# Designing a minibinder against a Paenibacillus carrier domain

The most distinctive residue of the site was the serine of an Asp-Ser-Met motif, the position at which carrier domains typically bear their phosphopantetheine arm. The target was a carrier domain-containing protein from Paenibacillus, possibly just one domain of it, and the binder was a helical protein of 78 residues.

Target sequence: MSILSTEIEILSKVKEVLVVEEREINLKENLGAIGLDSMKSVQLIVELEELFNISFDDEELMFENFSTIQKITTMVNEKLVSSV

Starting binder: SEEEEELDRELALLDGVFLRRMIKEHFPDAVEEAYEALRLIEEVYADDPELMEEFLSFVVSRPAEEALEILREFVAAQ

In the starting model, binder helix 1 lay across the target's hydrophobic V42, I45, V46, L61, M62 and F63, beside its acidic E49, E50 and D58. Binder helix 2 met the motif (target D37, S38 and M39) and nearby Q43.

All structures and outcomes here were computed, and none was checked by experiment. In each round, a script made one or more replacements in the incumbent, the best binder up to that point, and the variant was compared with it.

## Round 1: R20Y

R20Y, in helix 1, improved predicted binding. The arginine had rested against target V46, whereas the tyrosine covered both V46 and V42. An aromatic ring probably suited these valines because it offered a broad, rigid surface for burying their methyl groups. The variant became the incumbent.

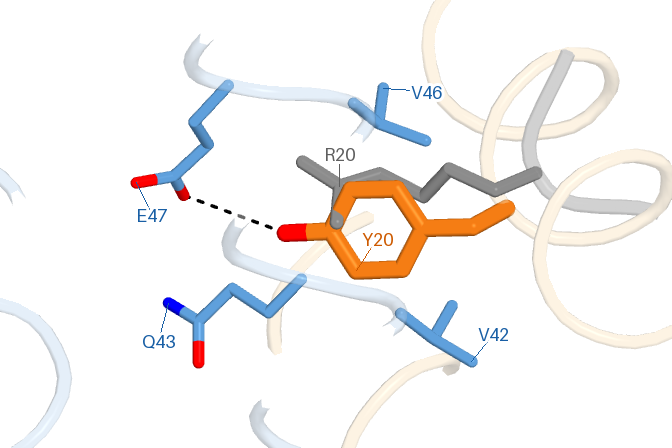
R20Y is shown near target V42, Q43, V46 and E47, with the old side chain gray, the new one orange and target residues blue. In every panel, a dashed line is a polar contact in that particular model; only those that persist from model to model count as bonds in the text.

## Round 2: L38M

Predicted binding was essentially unchanged by L38M in helix 2. Leucine and methionine both packed against target M39, so either flexible or branched hydrophobic bulk seemed to serve here. The leucine stayed.

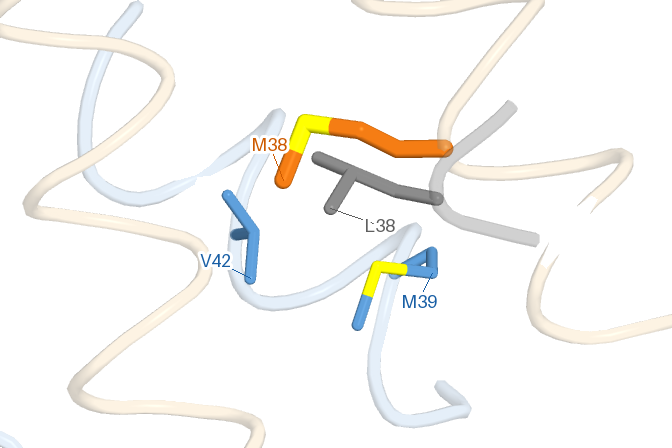
L38M is shown with target M39 and V42.

## Round 3: G16Q

G16Q made a far poorer predicted binder. The glycine, in helix 1, had only grazed target V42, and with glutamine the complex could not be modelled with any confidence. There were thus no new contacts to interpret, though a long side chain may not have fitted where the helix passed so close to the target. The glycine was retained.

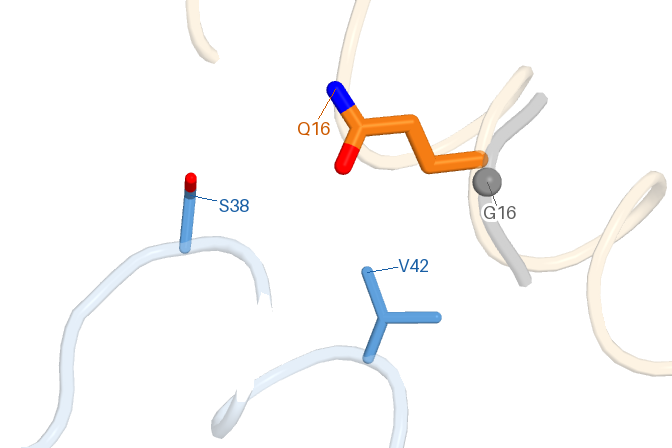
G16Q is shown beside target S38 and V42.

## Round 4: E42D

Shortening binder E42 to aspartate, E42D, left predicted binding about where it was. This helix 2 residue kept its contact with target M39 and lost its hydrogen bond to target S38, but it also escaped the nearby negative charge of target D37. The loss and the relief may have cancelled out. The incumbent kept glutamate.

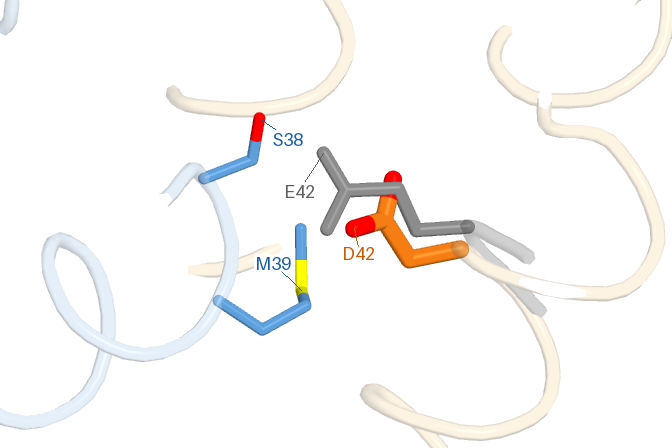
E42D is shown next to target S38 and M39.

## Round 5: R9E + Y20F

R9E + Y20F, both in helix 1, made no appreciable difference to predicted binding. Binder position 9 merely brushed target F63 with either charge. Phenylalanine covered target V42 and V46 as tyrosine had, which suggested that the ring was the useful part. Binder Y35 also picked up a contact with target E47. Neither replacement was kept.

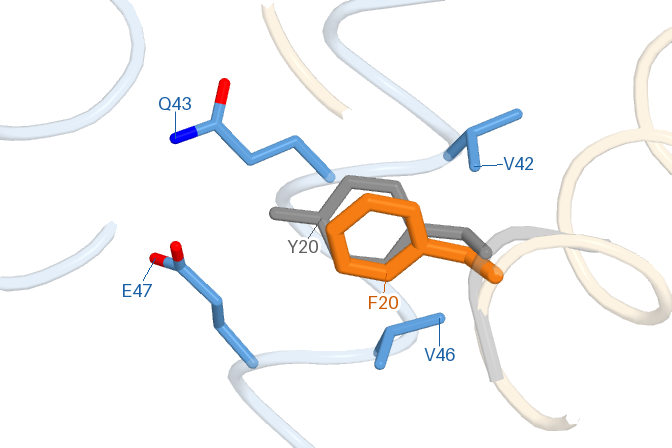
Y20F is shown among target V42, Q43, V46 and E47.

## Round 6: F18K + Y35L

F18K + Y35L gave a better predicted binder. In helix 1, the phenylalanine had leaned on target D58, and the lysine formed a salt bridge with it, a more natural pairing for a carboxylate. In helix 2, leucine preserved the tyrosine's packing against target Q43, while binder R39 gained a hydrogen bond to that glutamine. The salt bridge was a plausible source of the gain, but neither replacement was tried alone. Both were carried forward.

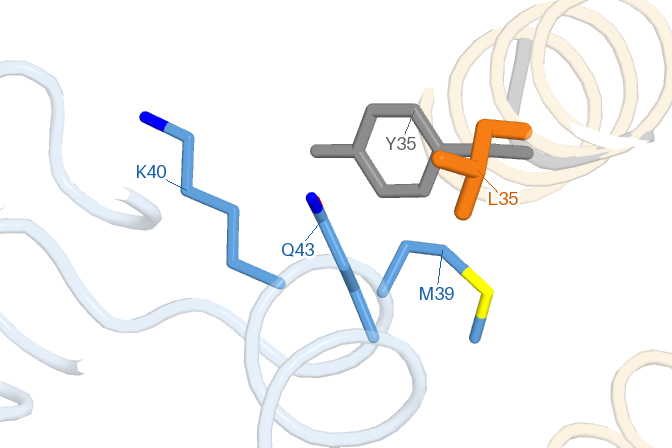
Y35L is shown with target M39, K40 and Q43.

## Round 7: E10R

With E10R in helix 1, predicted binding was reduced. The glutamate had packed against target F63 and hydrogen-bonded to its backbone, whereas the arginine touched target M62 instead. Farther off, binder E42 lost its contact with target D37 and its hydrogen bond to the backbone of target S38. A carboxylate can accept a hydrogen bond from a backbone amide and arginine cannot, which may explain the result. E10 stayed.

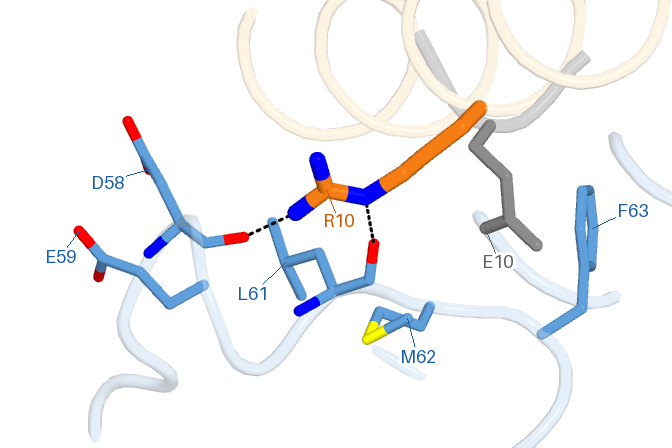
E10R is shown near target D58, E59, L61, M62 and F63.

## Round 8: Y20F

Y20F on its own left predicted binding practically unchanged. In this incumbent, the tyrosine lay over target V42, Q43 and V46 and hydrogen-bonded to target E47. Phenylalanine gave up the hydrogen bond but preserved the packing, so the hydroxyl appeared to add little. Tyrosine remained in place.

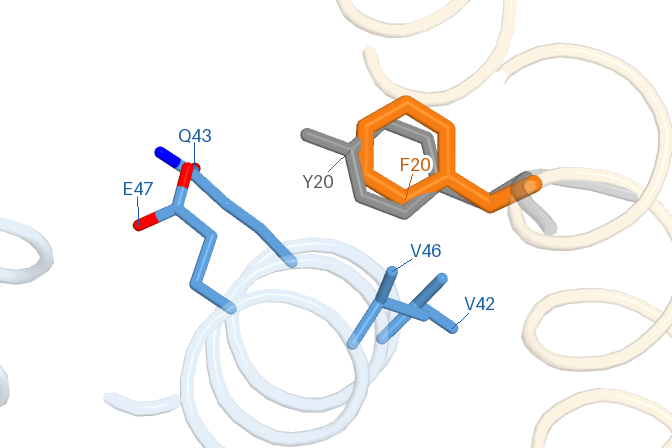
Y20F is shown against target V42, Q43, V46 and E47.

## Round 9: V17I + R21K

Predicted binding fell sharply with V17I + R21K, both in helix 1. Isoleucine touched the same target residues as valine: V42, I45 and L61. Lysine kept the arginine's salt bridge to target E49 but lost its packing against V46 and its hydrogen bond to the F56 backbone. Binder L14 and K18 also lost contact with target D58.

Lysine may have lacked the reach and the spread of hydrogen-bond donors that arginine offered, or the larger isoleucine may have nudged the helix away. These possibilities could not be separated, and the pair was discarded.

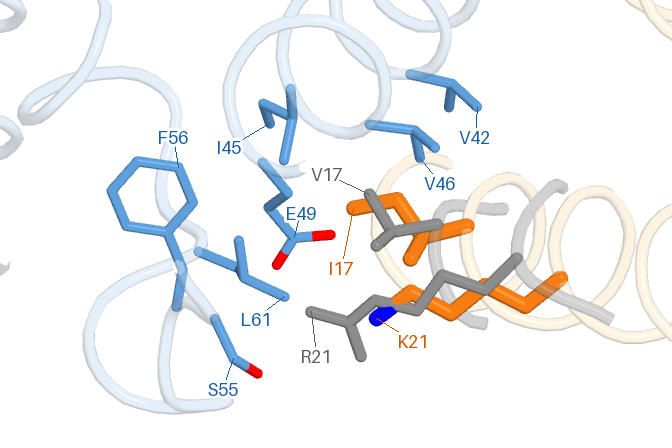
V17I + R21K is shown with target V42, I45, V46, E49, S55, F56 and L61.

## Round 10: E32D

E32D had no real effect on predicted binding. Neither acid at this helix 2 position made a lasting contact with the target, and the charge was the same. The incumbent stood.

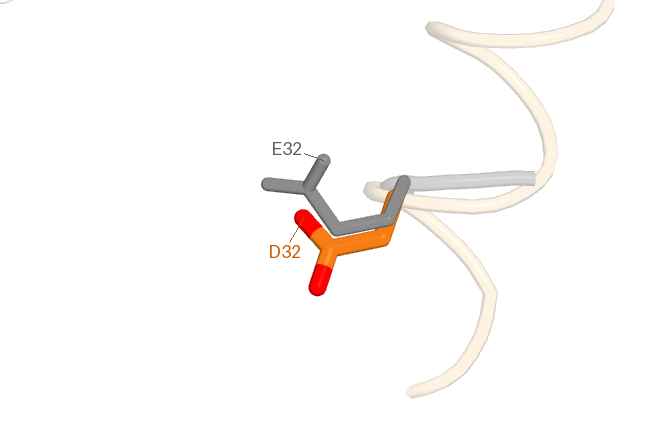
E32D is shown with no target residue close enough to draw.

## Round 11: R9G

R9G produced a poorer predicted binder. Position 9 made only glancing contact with target F63 before and after, so its own contacts did not explain the decline. Binder E42 again lost its contacts with target D37 and the S38 backbone. Glycine may have loosened helix 1, which would fit the earlier tolerance of the helix-friendly glutamate here. Arginine was kept.

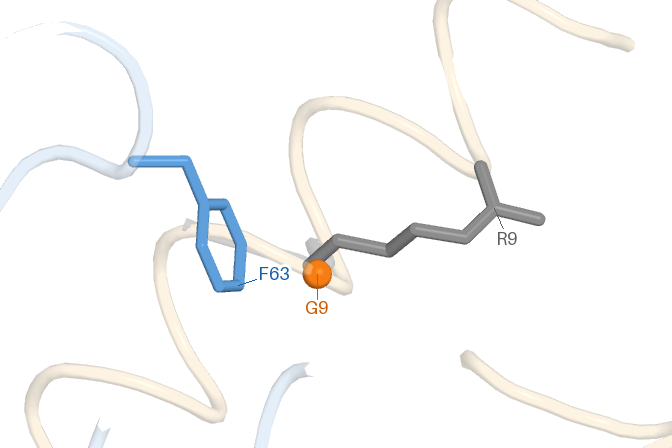
R9G is shown beside target F63.

## Round 12: E10Y + Y20K

E10Y + Y20K greatly reduced predicted binding. The new tyrosine packed against target F63 without the glutamate's backbone hydrogen bond. The lysine still touched target V46, but left V42 and Q43 and formed salt bridges with E49 and E50.

The pose shifted as well. Binder V31, L35 and R39 gained packing against target E50, V46 and Q43, respectively, while binder L13, L14 and V17 lost it against target M62, D58 and V42. The new salt bridges apparently could not make up for a disturbed hydrophobic interface, though neither replacement could be blamed alone. Both were dropped.

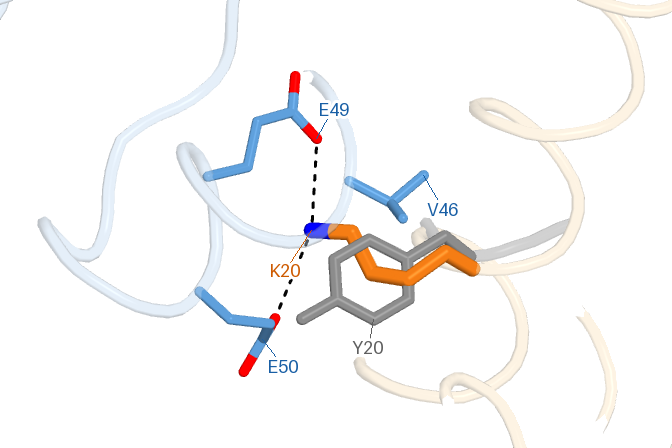
Y20K is shown with target V46, E49 and E50, the old binder being laid onto the new pose.

## Round 13: L13K + R39Q

The L13K + R39Q variant was a much poorer predicted binder. In helix 1, the leucine had nestled among target S41, V42, I45, M62 and F63, whereas the lysine reached only target S38. In helix 2, glutamine traded the arginine's hydrogen bond to target Q43 for contact with target M39. Binder E42 also drew away from target D37. Placing a charge at a largely hydrophobic pocket seemed the likelier cause, although it was not isolated. Neither replacement survived.

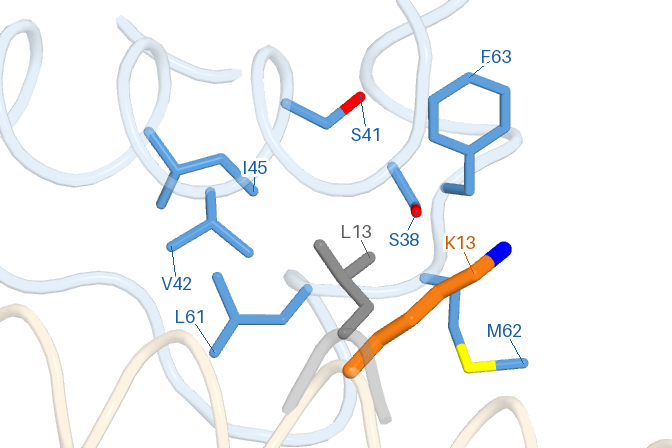
L13K is shown among target S38, S41, V42, I45, L61, M62 and F63.

## Round 14: K24F

After K24F in helix 1, predicted binding was much the same. Phenylalanine lay against target E50 as the lysine had, but could not form its salt bridge. That charge pair therefore seemed dispensable, perhaps because water competes well for charges at an interface's edge. Lysine stayed.

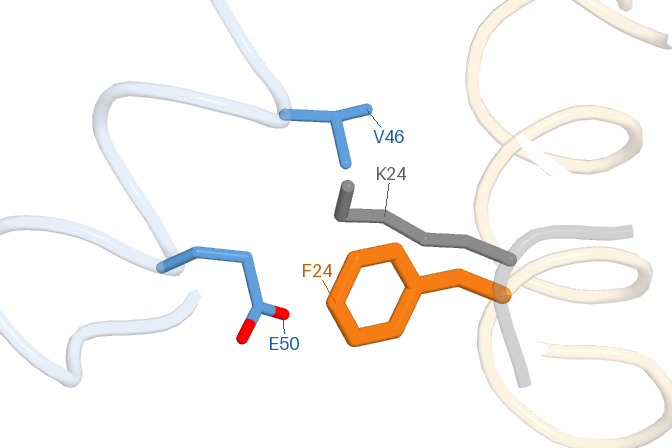
K24F is shown near target V46 and E50.

## Round 15: G16S

Predicted binding improved with G16S. Serine packed against target V42, which glycine had scarcely reached, and binder R39 gained contact with target M39. Given the result with glutamine, this spot seemed to have room for a small side chain only, and serine may also have steadied the helix. Binder L13 meanwhile lost contact with target S41, V42 and I45, so the contacts explained the gain only in part. G16S joined the incumbent.

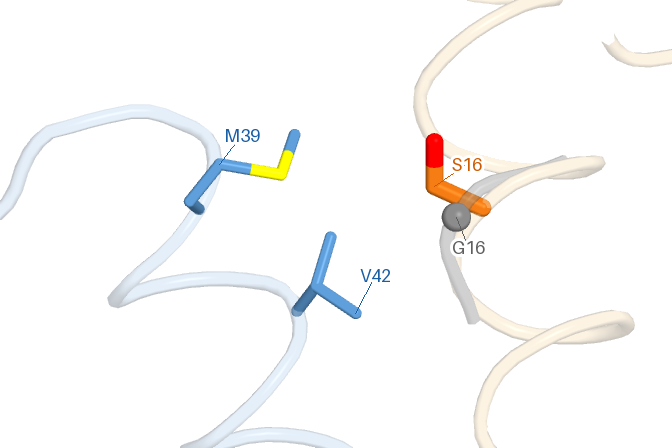
G16S is shown with target M39 and V42.

## Round 16: E10R

Tried in the new incumbent, E10R again reduced predicted binding. The glutamate had touched target M62 and F63 and hydrogen-bonded to the F63 backbone, and arginine retained only the M62 contact. The repeat supported the idea that arginine was a poor match for this loop, perhaps because it could not accept that bond. E10 was retained.

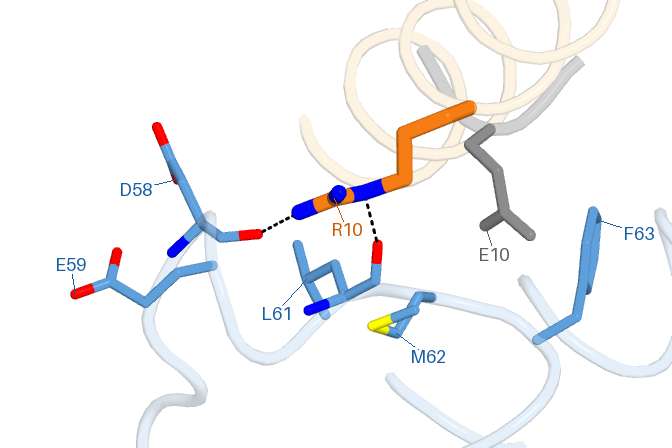
E10R is shown alongside target D58, E59, L61, M62 and F63.

## Round 17: R21Y + E42Q

R21Y + E42Q left predicted binding heavily reduced. The tyrosine packed against target V46 and E49 and hydrogen-bonded to E49, but the arginine's salt bridge and its bond to the F56 backbone were gone. The glutamine exchanged a hydrogen bond to target S38 for packing against it and a bond to the target M39 backbone. Binder L13 regained target I45, while binder S16 and K24 lost target V42 and V46, respectively.

As in round 9, a large drop accompanied the loss of R21 and its backbone bond, but a second replacement again clouded the cause. The pair was not kept.

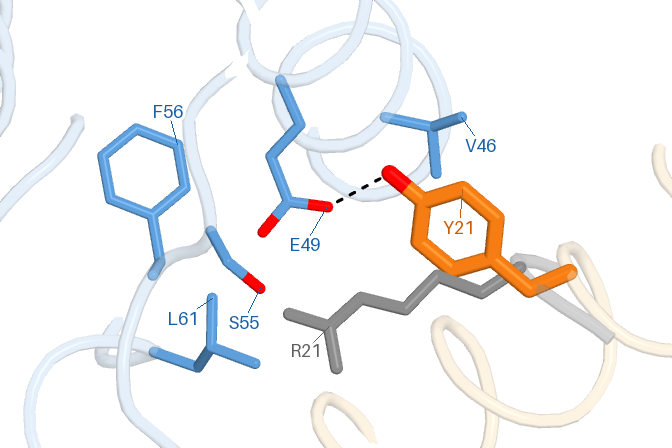
R21Y is shown with target V46, E49, S55, F56 and L61.

## Round 18: L13F

L13F yielded a better predicted binder. In the incumbent, the leucine reached only target M62 and F63. Phenylalanine kept those contacts and extended to target S38, S41, V42, I45 and L61, probably filling a pocket that leucine had left partly empty. The gain came even though binder E10 lost its packing and hydrogen bond with target F63, and binder S16 its contact with target V42. L13F was carried forward.

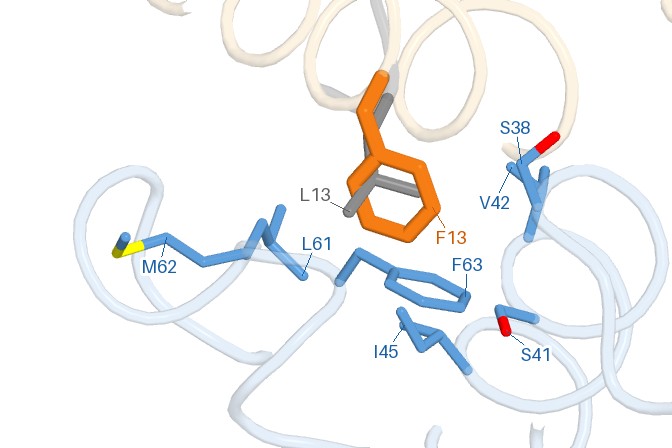
L13F is shown among target S38, S41, V42, I45, L61, M62 and F63.

## Round 19: M52Q

M52Q left predicted binding effectively unchanged. The position lay in helix 3, where neither methionine nor glutamine made steady contact with the target. The incumbent kept methionine.

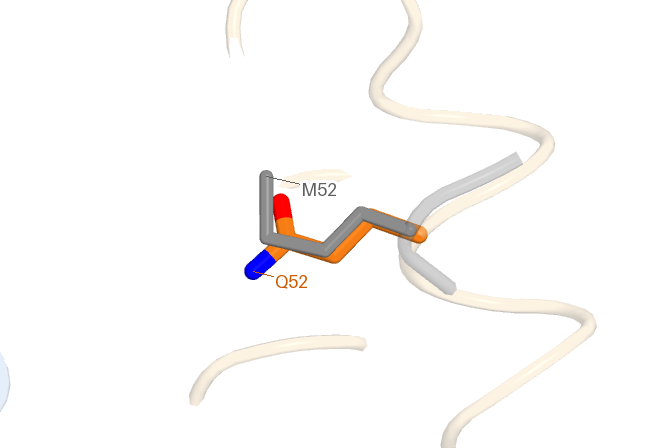
M52Q is shown without target residues, none being near enough to draw.

## The resulting design

The best design overall was the incumbent from round 18, carrying L13F + G16S + F18K + R20Y + Y35L. It was a far better predicted binder than the starting design, and its interface was modelled with confidence.

Final binder: SEEEEELDRELAFLDSVKLYRMIKEHFPDAVEEALEALRLIEEVYADDPELMEEFLSFVVSRPAEEALEILREFVAAQ

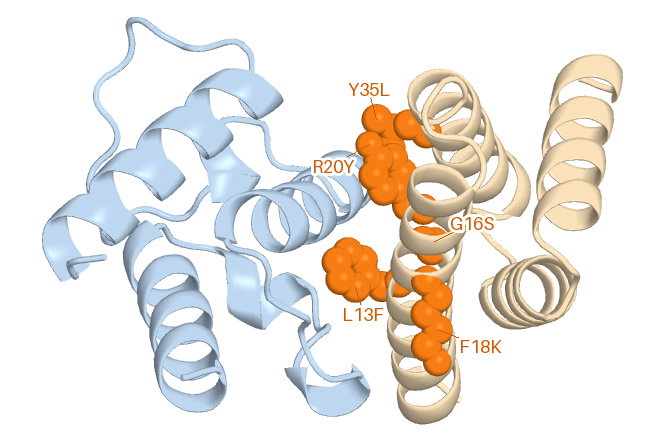
The whole final complex is shown with the target pale blue, the binder pale orange and the side chains that differ from the start as orange spheres.

## What the predictions favored against this target

The predictions favored a hydrophobic face on binder helix 1. Position 13 did best with a large aromatic side chain in the pocket lined by target V42, I45, L61, M62 and F63, with binder L14 and V17 packing alongside. Position 20 preferred an aromatic ring over target V42 and V46, with or without a hydroxyl. Position 16 favored the small serine.

Positive residues faced the acidic rim. Binder R21 linked target E49 to the F56 backbone, and binder K18 paired with target D58, although neither was tested in isolation. The salt bridge from binder K24 appeared optional. On helix 2, leucine sat against target Q43 at position 35, and leucine or methionine suited target M39 at position 38. Binder R39 paired with target D37, and binder E42 hydrogen-bonded to target S38, a bond that could be given up with little predicted effect.

The predictions argued against glutamine at binder position 16, glycine at 9 and arginine at 10. On the weaker evidence of paired replacements, they also discouraged lysine at 13 or 20, enlarging V17 and removing R21.